# Fitting a minibinder to a tail-collar fiber protein

A tyrosine stands out from a strand of the target, a tail-collar fiber protein from Actinomycetes, beside a stretch of hydrophobic side chains. An 83-residue minibinder with three helices starts out lying across this surface.

The target sequence, possibly a single domain of the protein: MKDRMDMAGQLTLVLRDRSGAVVLERGQPNRIVAGGRRLVAEMFAGHTTGAPRTPVSTIAVGTGSTAPTDADTMLGAQRGDRIAITKVDYGTFTDPGSKVDRVRVQLSALLDFTVANDPATPLREAGLFNDANVLYSRVVFQPVTKTDTFQLTLIWEIVF

The starting binder: GDERSYSDEEDQREFFEAFERIVKRRLREYAAERGTPEAFEQARKFIDFLDRAFERFERGEMTEQEKISFFLVVFSQLQALLN

The predicted pose of the binder on its target:
Amino acid sequence: MKDRMDMAGQLTLVLRDRSGAVVLERGQPNRIVAGGRRLVAEMFAGHTTGAPRTPVSTIAVGTGSTAPTDADTMLGAQRGDRIAITKVDYGTFTDPGSKVDRVRVQLSALLDFTVANDPATPLREAGLFNDANVLYSRVVFQPVTKTDTFQLTLIWEIVF
Amino acid sequence: GDERSYSDEEDQREFFEAFERIVKRRLREYAAERGTPEAFEQARKFIDFLDRAFERFERGEMTEQEKISFFLVVFSQLQALLN
Repeated sequence: MKDRMDMAGQLTLVLRDRSGAVVLERGQPNRIVAGGRRLVAEMFAGHTTGAPRTPVSTIAVGTGSTAPTDADTMLGAQRGDRIAITKVDYGTFTDPGSKVDRVRVQLSALLDFTVANDPATPLREAGLFNDANVLYSRVVFQPVTKTDTFQLTLIWEIVF
Repeated sequence: GDERSYSDEEDQREFFEAFERIVKRRLREYAAERGTPEAFEQARKFIDFLDRAFERFERGEMTEQEKISFFLVVFSQLQALLN
């Protein structure tokens, strides 16, 4: 039986201290929600139906911990504003196990030292949004405490 | 291993060509494995969508945010189709 789960979507979280050293790196699988599927329909139609078509452009983080569902339209408890996706990395590689060529896209956003800090309440979720604040995808992850001593990089990765 | 990154506009064309080739191969394999008229029609529609997107890319008509959205869209639809 062929493995049908070789495609992967995940969020990687990287904490760096002020010296630039990585102090935490952790990956979590993500979930595409109904809003993401609506963006699909808009792309196929090539059409706006009374509202402007807007691309995915931002990430937000939050403290909600409920498991993602298809019906989610927002984070459970968003902390701070949406943060711009500032870097996109495109790559190809040969899967070492299957020997099949794969393509990879990584979207990166930075929560700098001053952003989304609360030493008492850890971050537990992140979401991708478009310019109209439509939730495309949501991930819930093991808690990450963000303070002003750390930068947090969110890397939203998809592998085909 | 054999890994390549694509960082400038000319490199992105090579990436887009690799992406299109790899995803079309997976769609054709999917249709062949299912062997139903519905699977072939789904693959055909998806390939038509990819062809239209590639034409927009070649004409320089995609912003970076539109490329991001395109890849997320293709990932979501392909994952739903294969799972």

All structures and effects on binding described here come from computational prediction, not from laboratory experiments. Each round mutates the binder and compares the result with the parent sequence, the best design so far.

## Round 1: L72M+V73L

Both positions lie in binder helix 3. Leu72 rests against target Val56, Leu107, Leu128, Tyr136 and Ile158, with a backbone hydrogen bond to Tyr136, while Val73 touches target Val40.

The variant is predicted to bind worse and is dropped. Leu73 still reaches Val40, but Met72 keeps only Leu128 and Ile158. Flexible methionine may fill this hollow less well than branched leucine, though either mutation could be responsible.

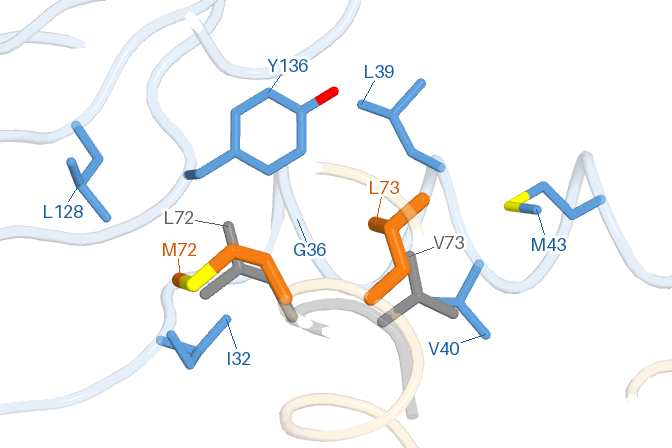
L72M+V73L, with old side chains in gray, new ones in orange and target residues, including Val40, Leu128 and Tyr136, in blue. In every panel, a dashed line is a polar contact in that particular model; a bond that most other predictions lack is treated as absent in the text.

## Round 2: S76T

Further along helix 3, Ser76 touches target Ile32. Threonine keeps its hydroxyl and adds a methyl group.

The mutant is predicted to bind better and becomes the parent sequence. Thr76 retains Ile32, reaches target Arg37 and Val40, and hydrogen-bonds to target Tyr136. The methyl probably improves packing while orienting the hydroxyl. Elsewhere, binder Phe46 and Val73 gain contact with target Phe44, while Ile68 and Ser69 lose their links to target Val56.

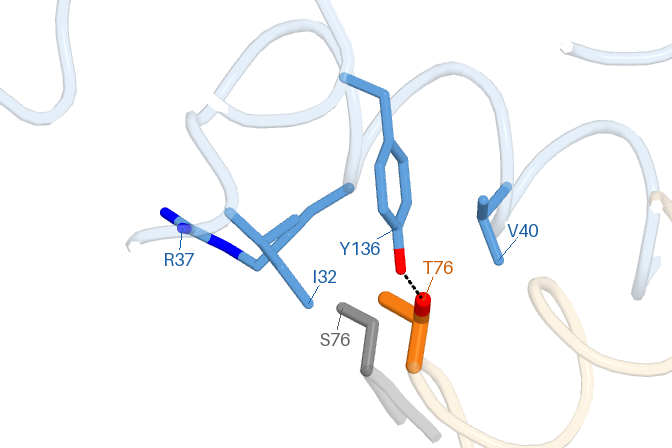
S76T with target Ile32, Arg37, Val40 and Tyr136.

## Round 3: E66Y+Q79N

In helix 3, Glu66 has no lasting partner on the target, and Gln79 only grazes target Met7 and Ile32.

Predicted binding is worse, so the parent sequence stays. Tyr66 meets target His47 and Pro52, and Asn79 settles against Met7, but binder Phe15 loses target Val105. New contacts at the rim may not compensate for looser packing elsewhere.

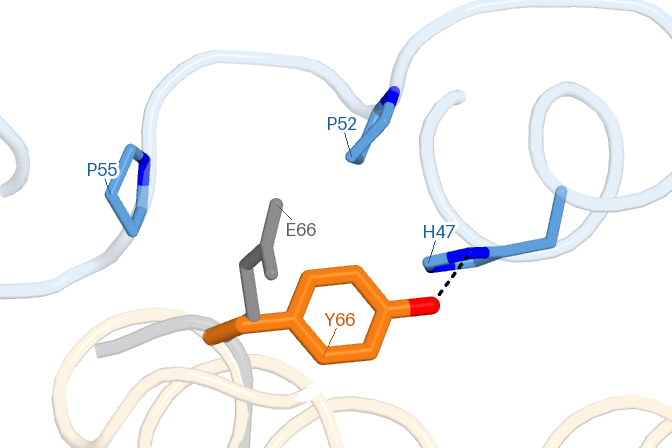
E66Y with target His47, Pro52 and Pro55.

## Round 4: F75R

Phe75, in helix 3, lies among target Met7, Ala8, Ile32, Ile158 and Phe160.

With arginine here, the design is predicted to bind far worse and is discarded. It has no reliable placement on the target, plausibly because burying a charge in such a nonpolar patch is costly.

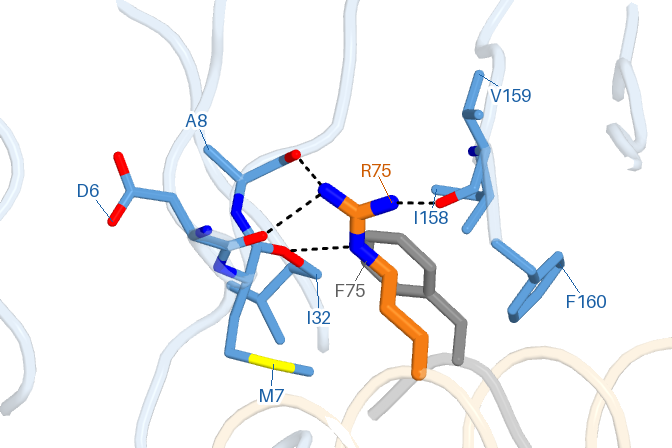
F75R with target Met7, Ala8, Ile32, Ile158 and Phe160.

## Round 5: D2Q

Asp2, in the binder's N-terminal loop, shares a backbone hydrogen bond with target Thr94.

Predicted binding is about the same, and the mutation is not kept. Gln2 merely brushes target Thr92, Phe93 and Thr94, suggesting that the original bond contributes little.

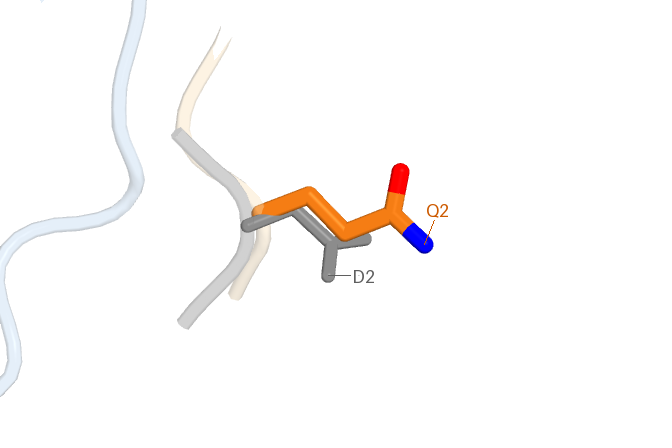
D2Q, with no target residue near enough to draw.

## Round 6: R25Y

From helix 1, Arg25 hydrogen-bonds to the backbone of target Asp101.

The variant is predicted to bind about as well as the parent sequence, which is retained. Tyr25 finds no steady partner, while binder Glu33 gains a salt bridge with target Arg4. The lost bond may be minor, or the new bridge may offset it.

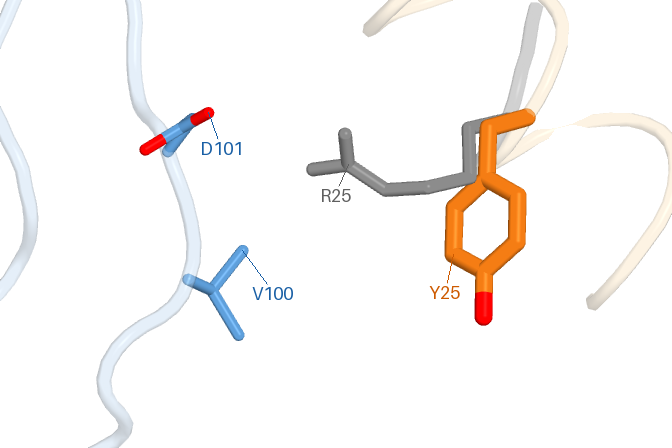
R25Y with target Val100 and Asp101.

## Round 7: D2H

Histidine now replaces Asp2, the loop residue whose backbone pairs with target Thr94.

Computed binding is essentially unchanged, and Asp2 stays. His2 preserves the backbone bond, which fits a position where the side chain matters little.

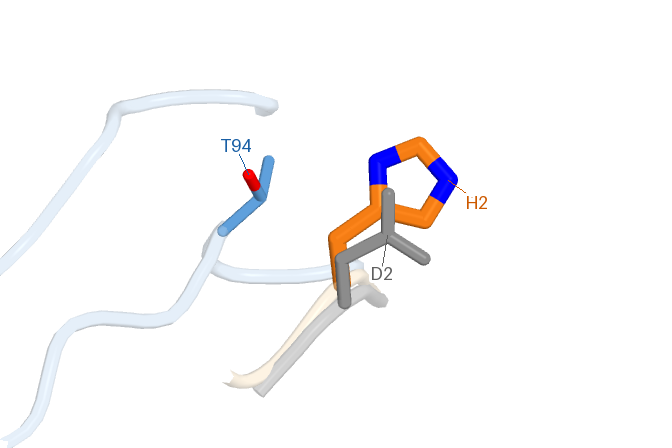
D2H with target Thr94.

## Round 8: R26D+F75Y

Arg26, in helix 1, hydrogen-bonds to the backbone of target Phe160 but sits near the similarly charged target Arg102. Phe75 occupies the nonpolar patch around target Met7 and Ile158.

The pair is predicted to bind about the same and is not adopted. Asp26 touches target Arg4, and Tyr75 keeps Met7, Ile158 and Phe160. The binder shifts, its N-terminal loop moving toward target Thr86 and Lys87. An aromatic ring at position 75 may preserve the packing, although the two mutations could mask each other's effects.

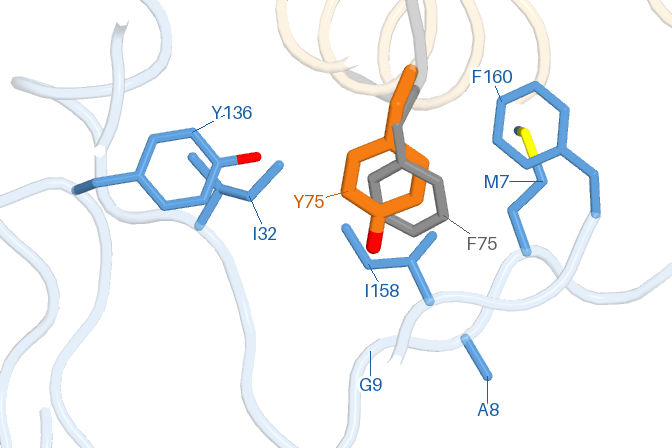
F75Y with target Met7, Ile32, Tyr136, Ile158 and Phe160.

## Round 9: Q79S

Gln79, late in helix 3, skims target Met7 and Ile32.

Serine makes no appreciable difference to predicted binding, so the parent sequence stands. Ser79 has only a faint contact with Met7, and the longer side chain apparently adds little.

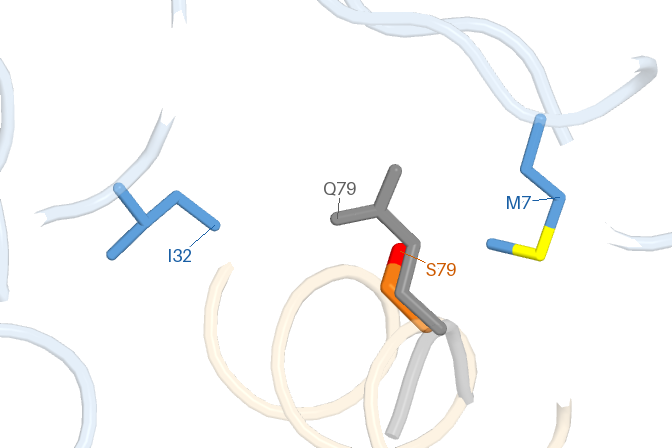
Q79S with target Met7 and Ile32.

## Round 10: S5E+F71A

Ser5, in the N-terminal loop, lightly touches target Tyr90 and Gly91. Phe71, in helix 3, leans on target Tyr90 and Val105.

This combination is predicted to bind better, and both mutations join S76T in the parent sequence. Glu5 forms backbone hydrogen bonds with target Thr86 and Val88 and lies against target Lys87, while Ala71 scarcely reaches the target. Binder Arg4 gains target Ile85 and Thr86, as binder Asp2 and Glu3 release target Thr94, Phe93 and Arg104.

The loop thus pairs with a different stretch of the target strand. Glutamate may suit the neighboring lysine, and removing the ring may make room around Tyr90, but neither mutation is tested alone.

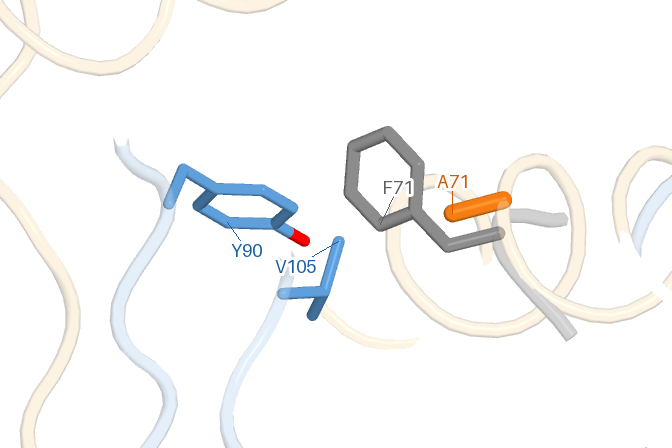
F71A with target Tyr90 and Val105.

## Round 11: E5N+F19Y

Glu5 pairs with target Thr86 and Val88 beside Lys87. Phe19, in helix 1, contacts target Val103 and Phe160.

The result is predicted to bind far worse and is set aside. Asn5 keeps Lys87 but loses the backbone bonds, Tyr19 keeps the same partners, and binder helix 2 loses contacts with target His47 and Thr49. Weaker strand pairing, a hydroxyl in nonpolar surroundings, or both could explain the drop.

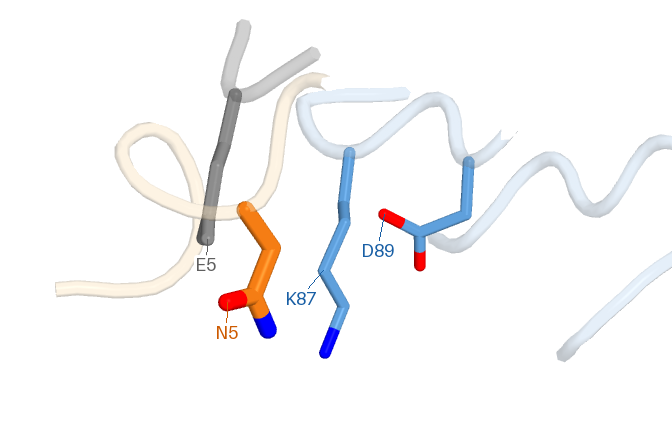
E5N with target Lys87 and Asp89, the old binder laid onto the new pose.

## Round 12: F15Q

Phe15 extends from helix 1 onto target Tyr90, Val103, Arg104 and Val105.

Glutamine makes predicted binding far worse, so Phe15 remains. Gln15 touches target Tyr90 and Gly91 and hydrogen-bonds to target Thr92, but leaves the valines. Binder Arg4 also loses target Ile85 and Thr86. The new polar bonds seem a poor substitute for a ring covering hydrophobic surface.

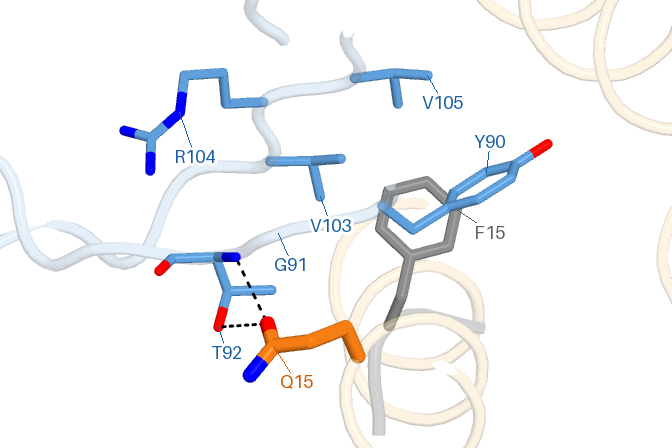
F15Q with target Tyr90, Thr92, Val103 and Val105.

## Round 13: L72A+V74L

In helix 3, Leu72 now sits against target Pro55, Val56 and Trp156, and Val74 meets target Phe160.

The variant is predicted to bind far worse and is rejected. No trustworthy arrangement of the complex emerges. Alanine may leave a cavity, or the larger leucine may crowd Phe160.

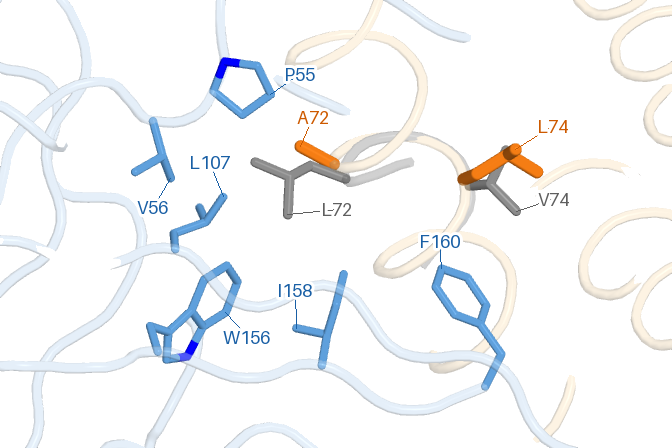
L72A+V74L laid onto the earlier design's pose, with target Pro55, Val56, Trp156 and Phe160.

## Round 14: F15L+L82E

Phe15 covers the target strands at Tyr90, Val103 and Val105, whereas Leu82, at the end of helix 3, just reaches target Met7.

Modelled binding is far worse, and neither mutation is kept. The binder cannot be placed with confidence. Loss of the ring would fit the F15Q result, but the new charge at position 82 may also contribute.

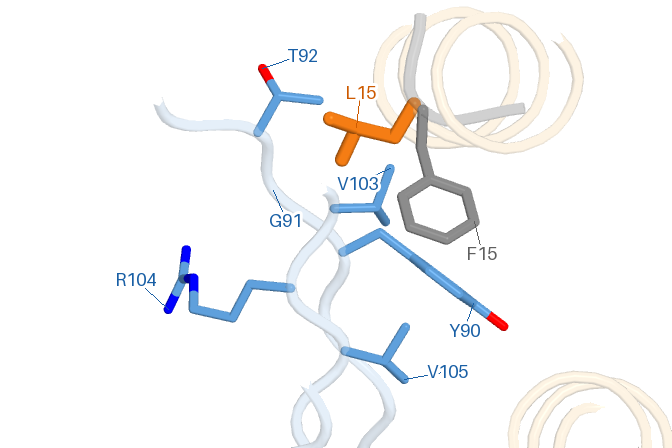
F15L with target Tyr90, Val103, Arg104 and Val105.

## Round 15: K67E

Lys67, in helix 3, makes only glancing contact with target Tyr90.

With this charge reversed, the design is predicted to bind far worse, and Lys67 stays. The variant has no dependable binding position, which the loss of so slight a contact does not explain.

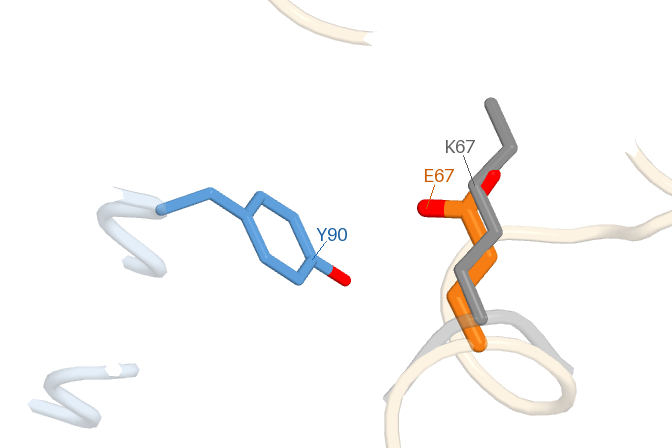
K67E laid onto the earlier design's pose, with target Tyr90.

## Round 16: E29G

Glu29, in helix 1, lies close to another negative charge, target Asp3.

Predicted binding holds about level, leaving the parent sequence in place. Gly29 has no persistent target contact. Any relief from repulsion may be small, or offset by glycine's tendency to loosen a helix.

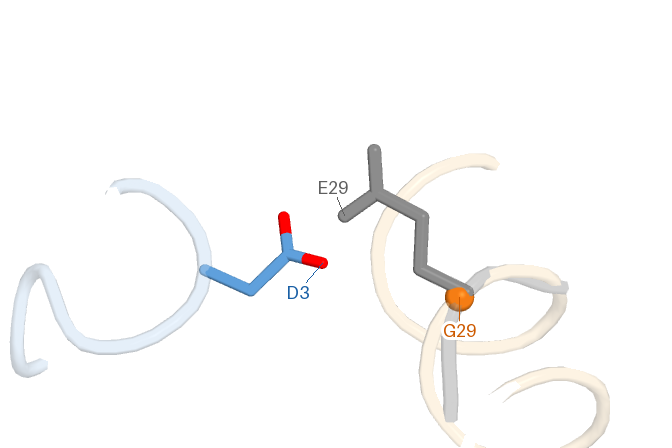
E29G with target Asp3.

## Round 17: F46L

Phe46, in helix 2, rests on target Phe44.

The mutant is predicted to bind about equally well and is not carried forward. Leu46 still meets Phe44, with some contacts rearranged elsewhere, so an aliphatic side chain appears sufficient here.

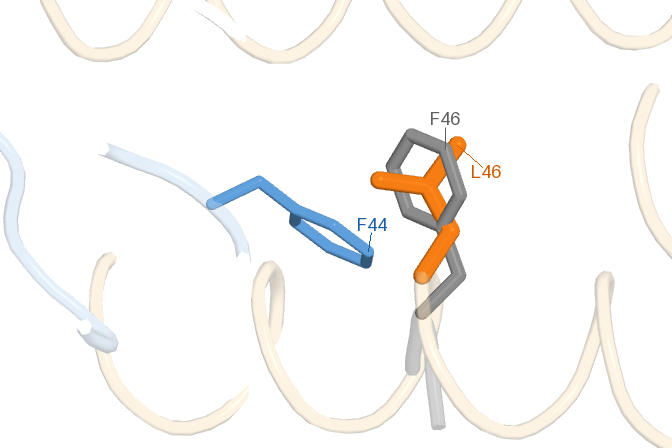
F46L with target Phe44.

## S5E+F71A+S76T and what the target wants

The best design overall: GDEREYSDEEDQREFFEAFERIVKRRLREYAAERGTPEAFEQARKFIDFLDRAFERFERGEMTEQEKISFALVVFTQLQALLN

It carries S5E+F71A+S76T and is predicted to bind far better than the starting binder, with a confidently modelled interface.

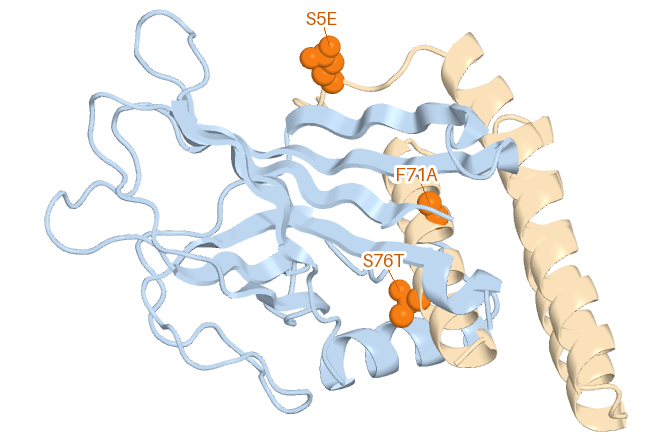
The final complex, with the target in pale blue, the binder in pale orange and the mutated side chains as orange spheres.

The predictions favor a hydrophobic center built from binder helices 1 and 3. Phenylalanine at position 15 covers target Tyr90, Val103 and Val105, and an aromatic ring at 75 fills the patch around target Met7, Ile158 and Phe160. Leucine looks preferable at 72, although that evidence comes only from paired mutations.

Around this center, they favor threonine at 76, which combines packing with a hydrogen bond to target Tyr136. They also favor glutamate at 5 together with alanine at 71, a combination that lays the binder's loop along target residues 85 to 90. Binder positions 2, 25, 29, 46 and 79 tolerate the single mutations tried.

The predictions argue against trading the rings at 15 and 75 for flexible polar or charged side chains, and against reversing the charge of binder Lys67, however peripheral it looks.